Tuning a minibinder against a bacterial N-acetyltransferase domain-containing protein

Target sequence: MNYKIIRLTDNPALKEQAAQWFHEKWNIPLAAYMESMEACLTDKSPVPQWYLAIENNRIIGGLGVIENDFHNRKDLTPNVCAVYIEQDKRGNGIAGALLDYVCADMKEKGIDALYLLTDHTAFYERYGWEFFCMVQGDGEPELSRMYVHRG

Starting binder, 72 residues: SNEEYDADSVEAARRAIAALPDGTRLKIWIFSEEGKILEYLPVRAGPEAREALERVKEKYGDRLEVIFFVLQ

The two are predicted to dock like this:
């Protein structure tokens, strides 16, 4: 498998393609991804940032780092969000590679702790993330799991 | 699967949502004319949605883009 991981900041021409790709995977409006990606390209802040795994000009996986992934714990920031690998590419270590890449990139920028909201159990531990606490997702009746990765 | 709807005003969104069974789970996104996210409203159709949209209209006016997802 021959793919590369890129940052949106280094590849601004991909903004619209990336926004559409995430929009197709998640129930979040295209306009919301476009707003975050525009901020990524125009702000000097390390957050928001978006990351893609690309193989032969195809997006095969991605994730973002945003201030808050729609939950009640505003103090647990920034958040890794929208982690997705195309079904035909799963089982090849791409999610782990993306997570390692984002942790290293954020550490270089002075961000030593990242938080990740998920309903998965026993998945993110494989990549060095630790369960931190339960949090309330906005408008969700049940609590979700917050994981932390410290650099 | 979830269906996405795009309304060009708060009142248009209210009418579309009023056609849904009460209790239907919604995720409503309110955008300014400039495309900035003003509010995210995870509510149920019926009295809750009506109250939330009334508050949005009072706070920001009617000329907003409202995108909502009907869950399940």
């Amino acid at each position: 498998m021959n793919y590369k991981i890129i940052r949106l900041t280094d590849n601004p021409a991909l903004k619209e393609q990336a926004a559409q790709w995430f929009h197709e995977k998640w129930n979040i409006p295209l306009a919301a991804y476009m707003e975050s990606m525009e901020a990524c390209l125009t702000d000097k802040s390390p957050v928001p940032q978006w990351y893609l795994a690309i193989e032969n000009n195809r997006i095969i996986g991605g994730l973002g780092v945003i201030e808050n992934d729609f939950h009640n714990r505003k103090d647990l920031t920034p958040n890794v969000c929208a982690v997705y690998i195309e079904q035909d590419k799963r089982g090849n270590g791409i999610a782990g590679a993306l997570l390692d890449y984002v942790c290293a990139d954020m550490k270089e920028k002075g961000i030593d702790a990242l938080y990740l909201l998920t309903d998965h159990t026993a998945f993110y531990e494989r990549y060095g993330w630790e369960f931190f606490c339960m949090v309330q997702g906005d408008g969700e009746p049940e609590l979700s799991r917050m994981y932390v990765h410290r650099g | 699967s979830n269906e996405e709807y795009d309304a060009d005003s708060v009142e248009a969104a209210r009418r579309a949502i009023a056609a849904l069974p009460d209790g239907t789970r919604l995720k409503i996104w309110i955008f300014s004319e400039e495309g900035k996210i003003l509010e995210y409203l995870p509510v149920r159709a019926g009295p809750e949605a009506r109250e939330a949209l009334e508050r949005v209209k009072e706070k920001y006016g009617d000329r907003l883009e409202v995108i909502f997802f009907v869950l399940q």

The site on this N-acetyltransferase domain-containing protein combines helical residues H23, A31, A32 and E35 with loop residues N27, I28, P29, F70 and D138 to P141. Binder strand residues W29, F31, I67 and F69 gather around target P29, while binder R25 and K27 form salt bridges with target E140. Below, mutations and unlabelled residues belong to the binder. Every structure and binding outcome here is predicted by computation rather than measured.

Each round mutates the parent sequence, meaning the best design so far, and is judged against it.

Round 1. What does N2D+F31M+Y40E do?

Result: A predicted loss. In the parent, loop residue N2 rests on target N27, and strand residues F31 and Y40 cover target P29, A31, A32 and F70. The variant has no reliable placement. Removing two aromatic rings may cost nonpolar packing, but no single mutation can be blamed.

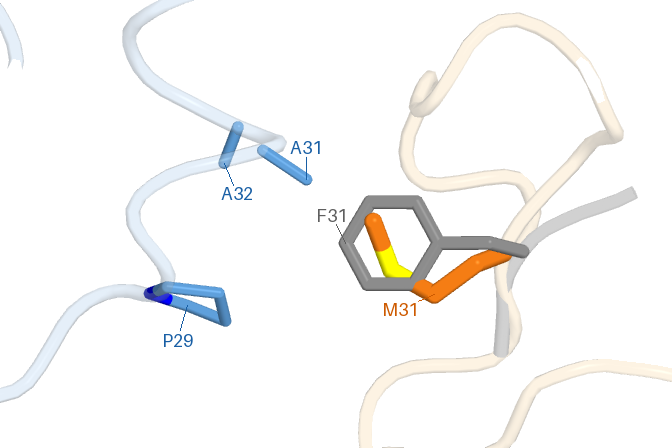
F31M overlaid on the parent's pose by target P29, A31 and A32, with the old side chain gray, the new one orange and target residues blue. In every panel, a dashed line is a polar contact in that particular model; some don't hold up in repeat predictions, and the text doesn't count them.

Round 2. How does R25H+W29Y, on strand 2, fare?

Result: It is inferior by the score. R25 pairs with target E140 in the parent, and W29 spans target I28, P29 and F70. A mostly neutral histidine and a smaller ring plausibly fill these roles less well, though the new contacts are uncertain.

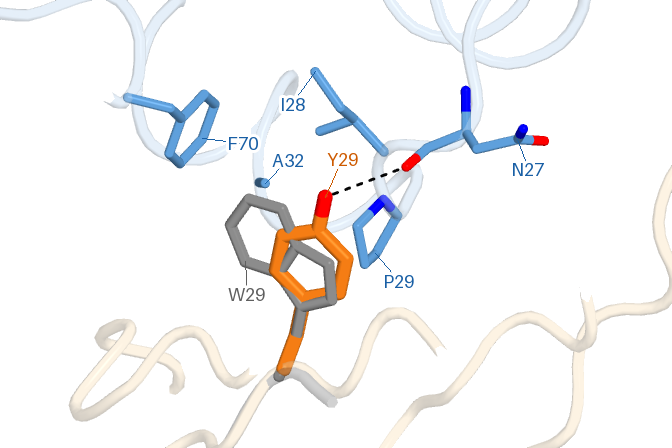
W29Y beside target N27, I28, P29, A32 and F70.

Round 3. What follows from N2H?

Result: The score is about level, and the parent sequence stays. Histidine lies against target N27 as asparagine does. W29 adds contact with target A32, without evident benefit.

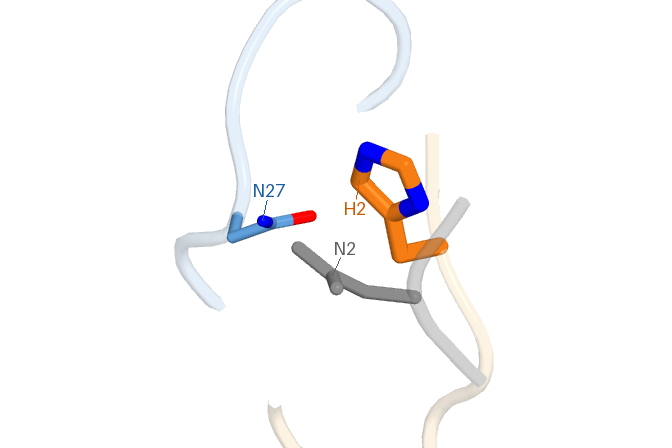
N2H beside target N27.

Round 4. What happens with F69W, on strand 4?

Result: The larger ring brings a predicted loss. F69 fits against target N27, I28 and P29, whereas the variant cannot be placed with confidence. Tryptophan may be too bulky for this spot.

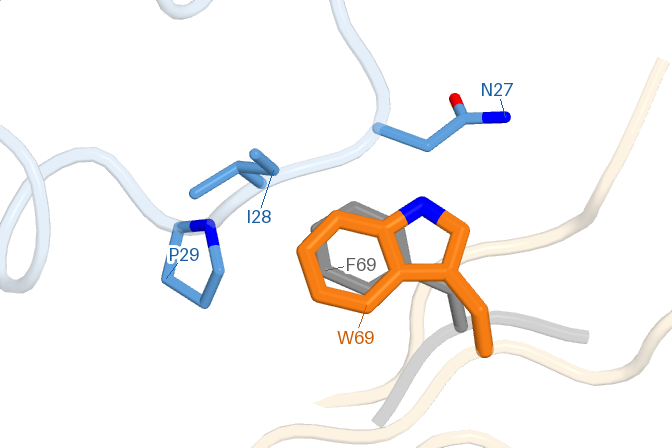
F69W with target N27, I28 and P29.

Round 5. How does P42D, on strand 3, compare?

Result: It is inferior by the score. P42 sits against target D138 and G139, and the variant's binding geometry is unresolved. An aspartate is probably repelled by this acidic loop.

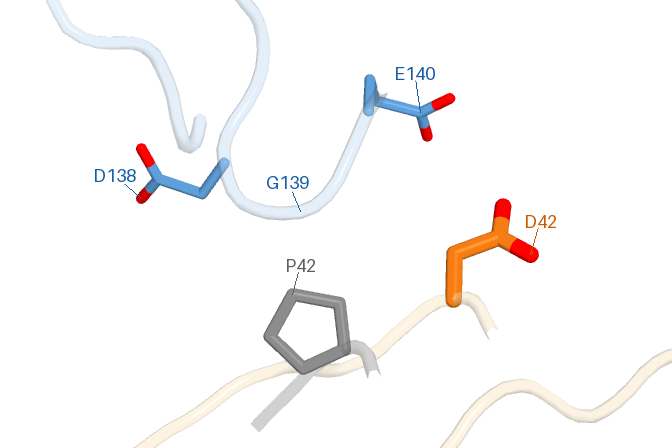
P42D near target D138, G139 and E140.

Round 6. What comes of K36N+I37Y+I67L?

Result: The combination gives a predicted loss. In the parent's loop, K36 grazes target E35, while I37 contacts target A32 and E35 and makes a backbone hydrogen bond to the latter. I67, on strand 4, meets target P29. With three mutations and no dependable pose, the cause stays open.

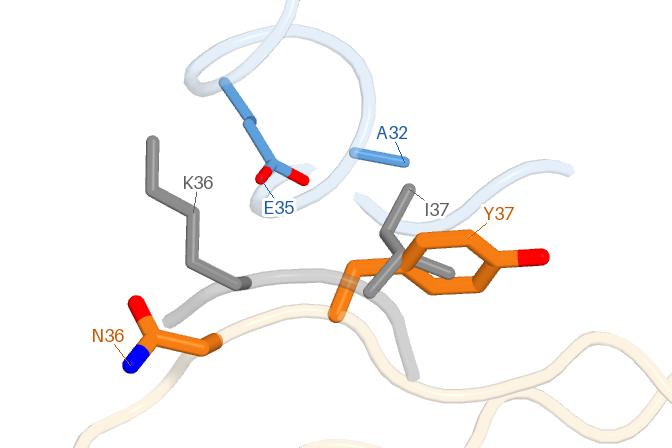
I37Y and K36N near target A32 and E35.

Round 7. What is the effect of E4R?

Result: The charge reversal is inferior by the score. Loop residue E4 hydrogen-bonds to target H23, and arginine cannot accept a bond as glutamate can. That may matter, but the variant's placement is too uncertain to tell.

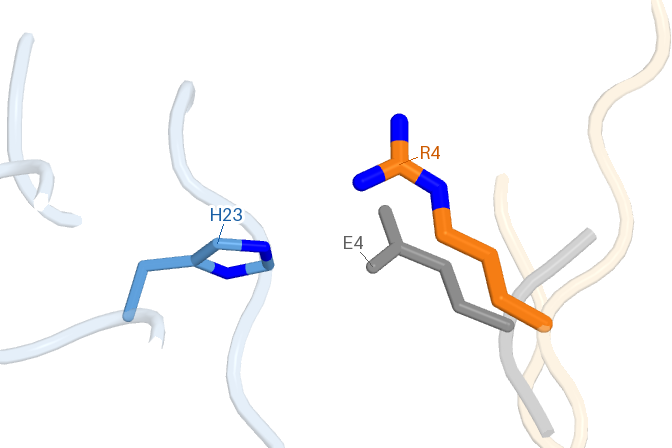
E4R beside target H23.

Round 8. How does N2L+F69Y fare?

Result: A large predicted gain makes this the parent sequence. L2 keeps the packing against target N27 and adds a backbone hydrogen bond to it. Y69 covers target N27, I28 and P29 as before, with a hydroxyl that may suit the patch's polar edge. W29 gains target A32, and E4 loses its bond to target H23. The two mutations cannot be credited separately.

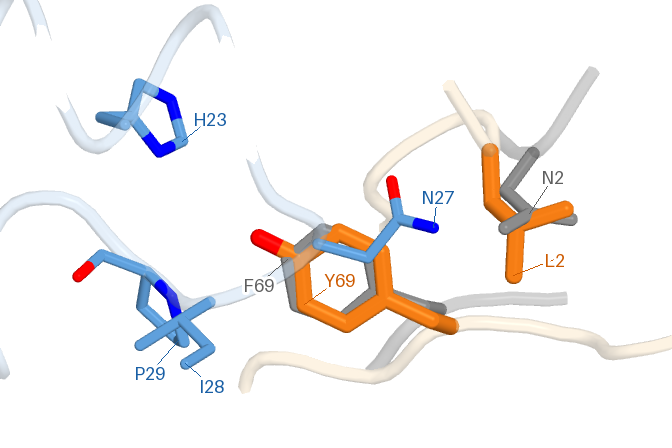
F69Y and N2L with target H23, N27, I28 and P29.

Round 9. What does I37L do?

Result: It is superior by the score and is carried forward. L37 retains the backbone hydrogen bond to target E35 but gives up isoleucine's packing against target A32 and E35. These contacts do not explain the gain.

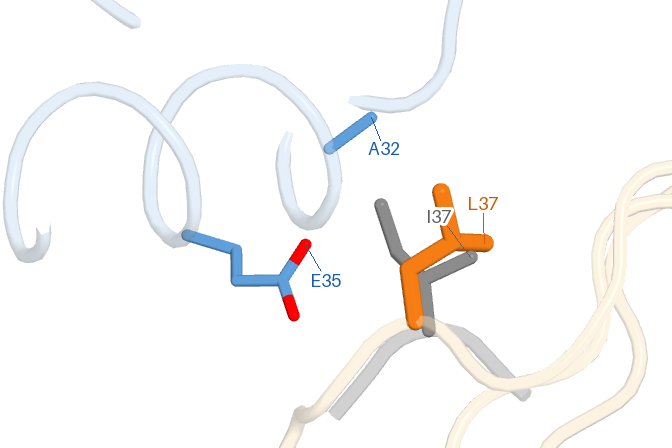
I37L near target A32 and E35.

Round 10. What happens with L2V?

Result: A predicted loss. V2 still lies against target N27 but lacks the backbone hydrogen bond, and R25 loses a contact it makes with target P141 in the parent. Valine branches close to the backbone, which may disfavor the bonding geometry.

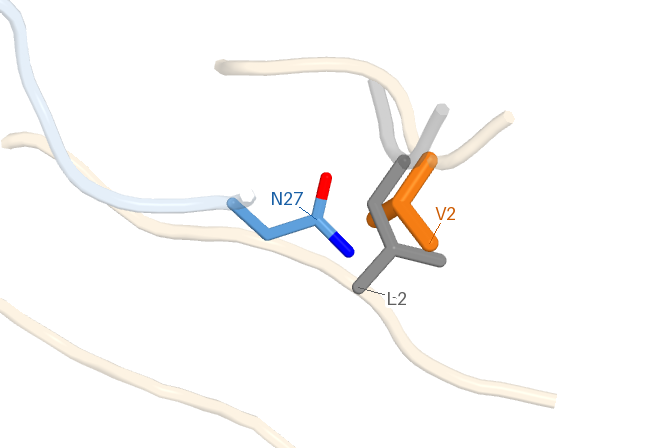
L2V beside target N27.

Round 11. How does L2S+R25P+I28V compare?

Result: It is far inferior by the score. S2 hydrogen-bonds to target N27 without leucine's packing. P25 loses everything arginine provides: the salt bridge to target E140, a hydrogen bond to the backbone of target G139 and contact with target P141. Proline may also distort strand 2. Position 28 makes no lasting target contact either way, so R25P is the likeliest cause, though it is not tested alone.

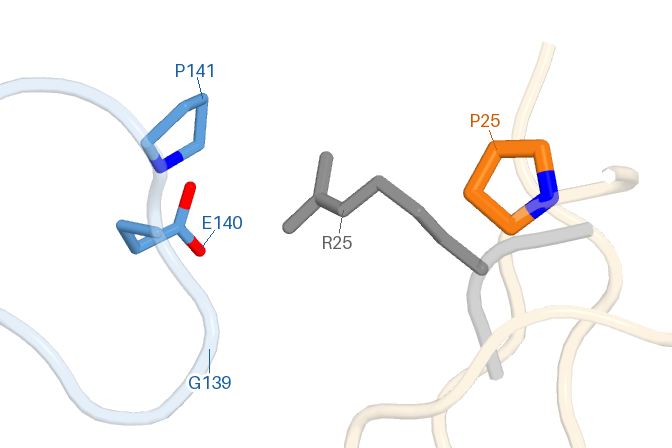
R25P near target G139, E140 and P141.

Round 12. What follows from L37Y+Y40E+I67Q?

Result: The predicted loss is large. In the parent, L37 bonds through its backbone to target E35, Y40 meets target F70 and I67 meets target P29. The variant finds no trustworthy pose. Polar replacements may suit those nonpolar partners poorly, and E40 would bring a like charge near target D138.

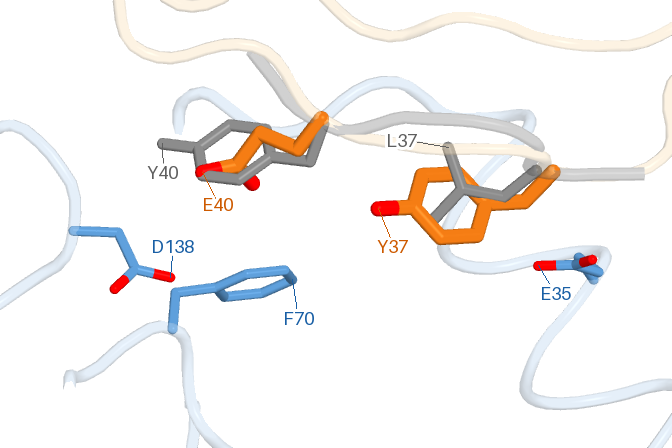
L37Y and Y40E overlaid on the parent's pose, with target E35, F70 and D138.

Round 13. What is the effect of L37K?

Result: Lysine is far inferior by the score. The backbone hydrogen bond to target E35 disappears, and K37 only brushes target E35 and F70. No salt bridge forms despite the opposite charges, suggesting that loop shape matters more here than charge.

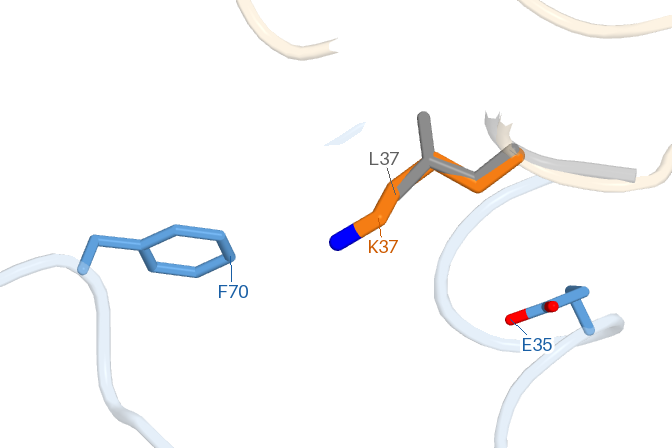
L37K with target E35 and F70.

Round 14. What comes of G35H+K36P, in the same loop?

Result: A large predicted loss. Both positions skim target E35 before and after, and position 35 loses a faint touch on target A31. Such small changes explain little. Replacing flexible glycine and adding rigid proline may restrict the shapes the loop can take.

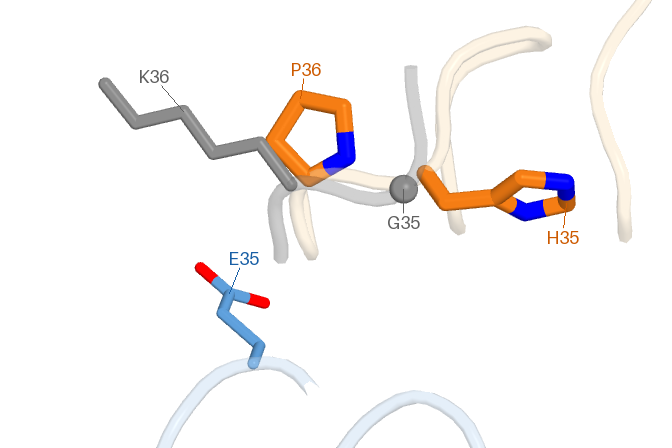
G35H and K36P near target E35.

Round 15. How does L37F+Y69F fare?

Result: The pair is inferior by the score. F37 only grazes target E35, without the backbone bond. F69 keeps tyrosine's packing partners, and E4 regains its bond to target H23. The contacts point toward position 37, but the missing hydroxyl at 69 could also count.

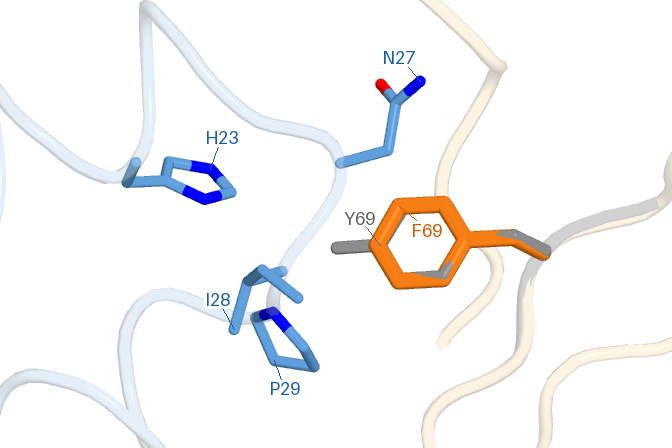
Y69F with target H23, N27, I28 and P29.

Round 16. What does K27Q, on strand 2, do?

Result: It brings a predicted loss. Lysine's salt bridge to target E140 gives way to glancing contact with target N27 and E140, and R25 slips off target P141. Glutamine is polar but neutral, so the positive charge appears to matter.

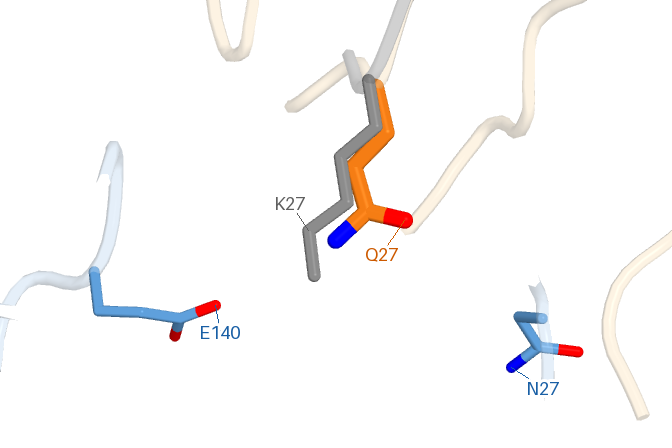
K27Q near target N27 and E140.

Round 17. What happens with D22P+K57E+E65R?

Result: This variant is superior by the score and becomes the parent sequence. Positions 22, in a loop, and 57, in helix 2, have no stable target contact before or after. On strand 4, R65 just reaches target A31, a touch E65 lacks. Y40 gains target D138, while R25 loses target P141. The benefit may be indirect, through the binder's fold or charge distribution, and cannot be assigned to one mutation.

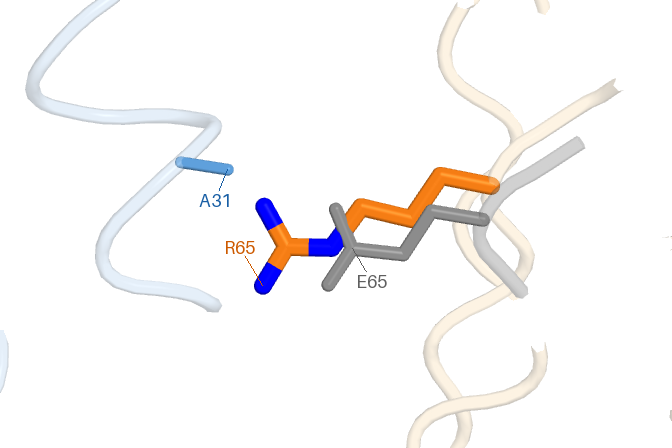
E65R near target A31.

Round 18. How does Y69H compare?

Result: Histidine is inferior by the score. It keeps contact with target I28 and P29 but not target N27. L2 also loses its backbone bond to target N27, and W29 loses target A32 and F70. The smaller, more polar ring seems to loosen the surrounding interface.

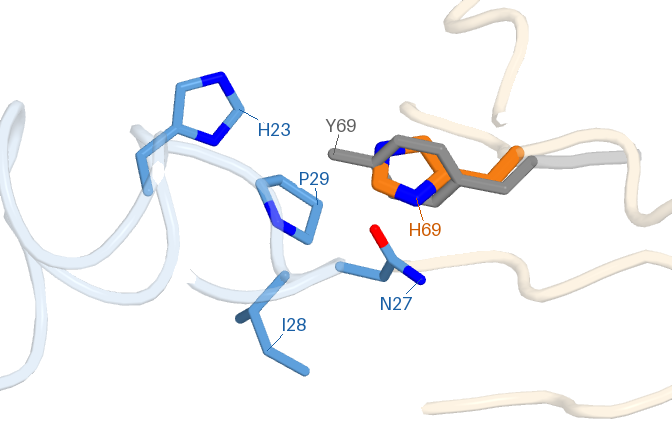
Y69H with target H23, N27, I28 and P29.

Round 19. What follows from F31W?

Result: A large predicted loss. F31 covers target P29, A31 and A32. W31 keeps the alanines but exchanges target P29 for target E35. The bigger ring probably fits poorly beside the proline, and a charged glutamate is a less natural partner for it.

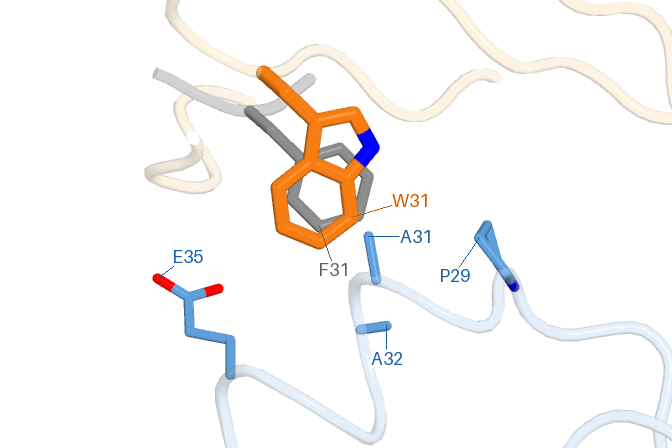
F31W with target P29, A31, A32 and E35.

The best design overall comes from round 17 and carries N2L+D22P+I37L+K57E+E65R+F69Y. It is far superior to the start by the score, and its interface is predicted with confidence.

Final binder sequence: SLEEYDADSVEAARRAIAALPPGTRLKIWIFSEEGKLLEYLPVRAGPEAREALERVEEKYGDRLRVIFYVLQ

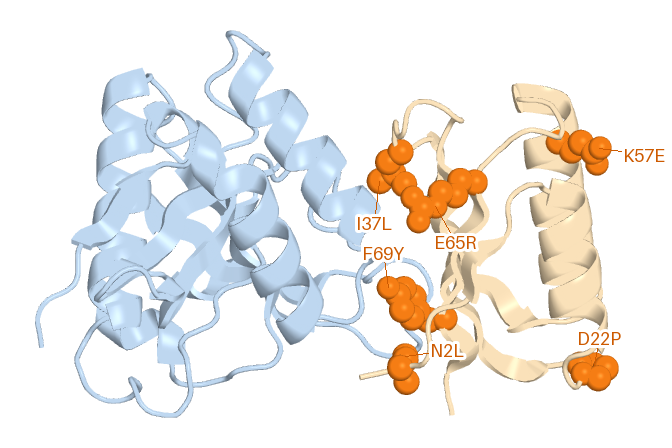
The final complex, with the target pale blue, the binder pale orange and side chains that differ from the start as orange spheres.

The predictions favor a closely fitted, largely aromatic face around target I28 and P29: W29, F31 and Y69, supported by I67. Size appears to matter, since tryptophan at 31 or 69 and histidine at 69 all give predicted losses. Beside this face, the favored design keeps aromatic Y40 on target F70 and D138, P42 against target D138 and G139, and positive R25 and K27 paired with target E140. The evidence for 25, 29, 40 and 67 comes only from contacts and combined mutations.

At the edges, the predictions favor leucine at 2, which packs and bonds through its backbone to target N27, and leucine at 37, although that residue is not among the final design's firm contacts. They argue against acidic side chains facing the target's D138 to E140 loop, removing the charge at 27, arginine at 4, lysine at 37, and the pairing of histidine at 35 with proline at 36.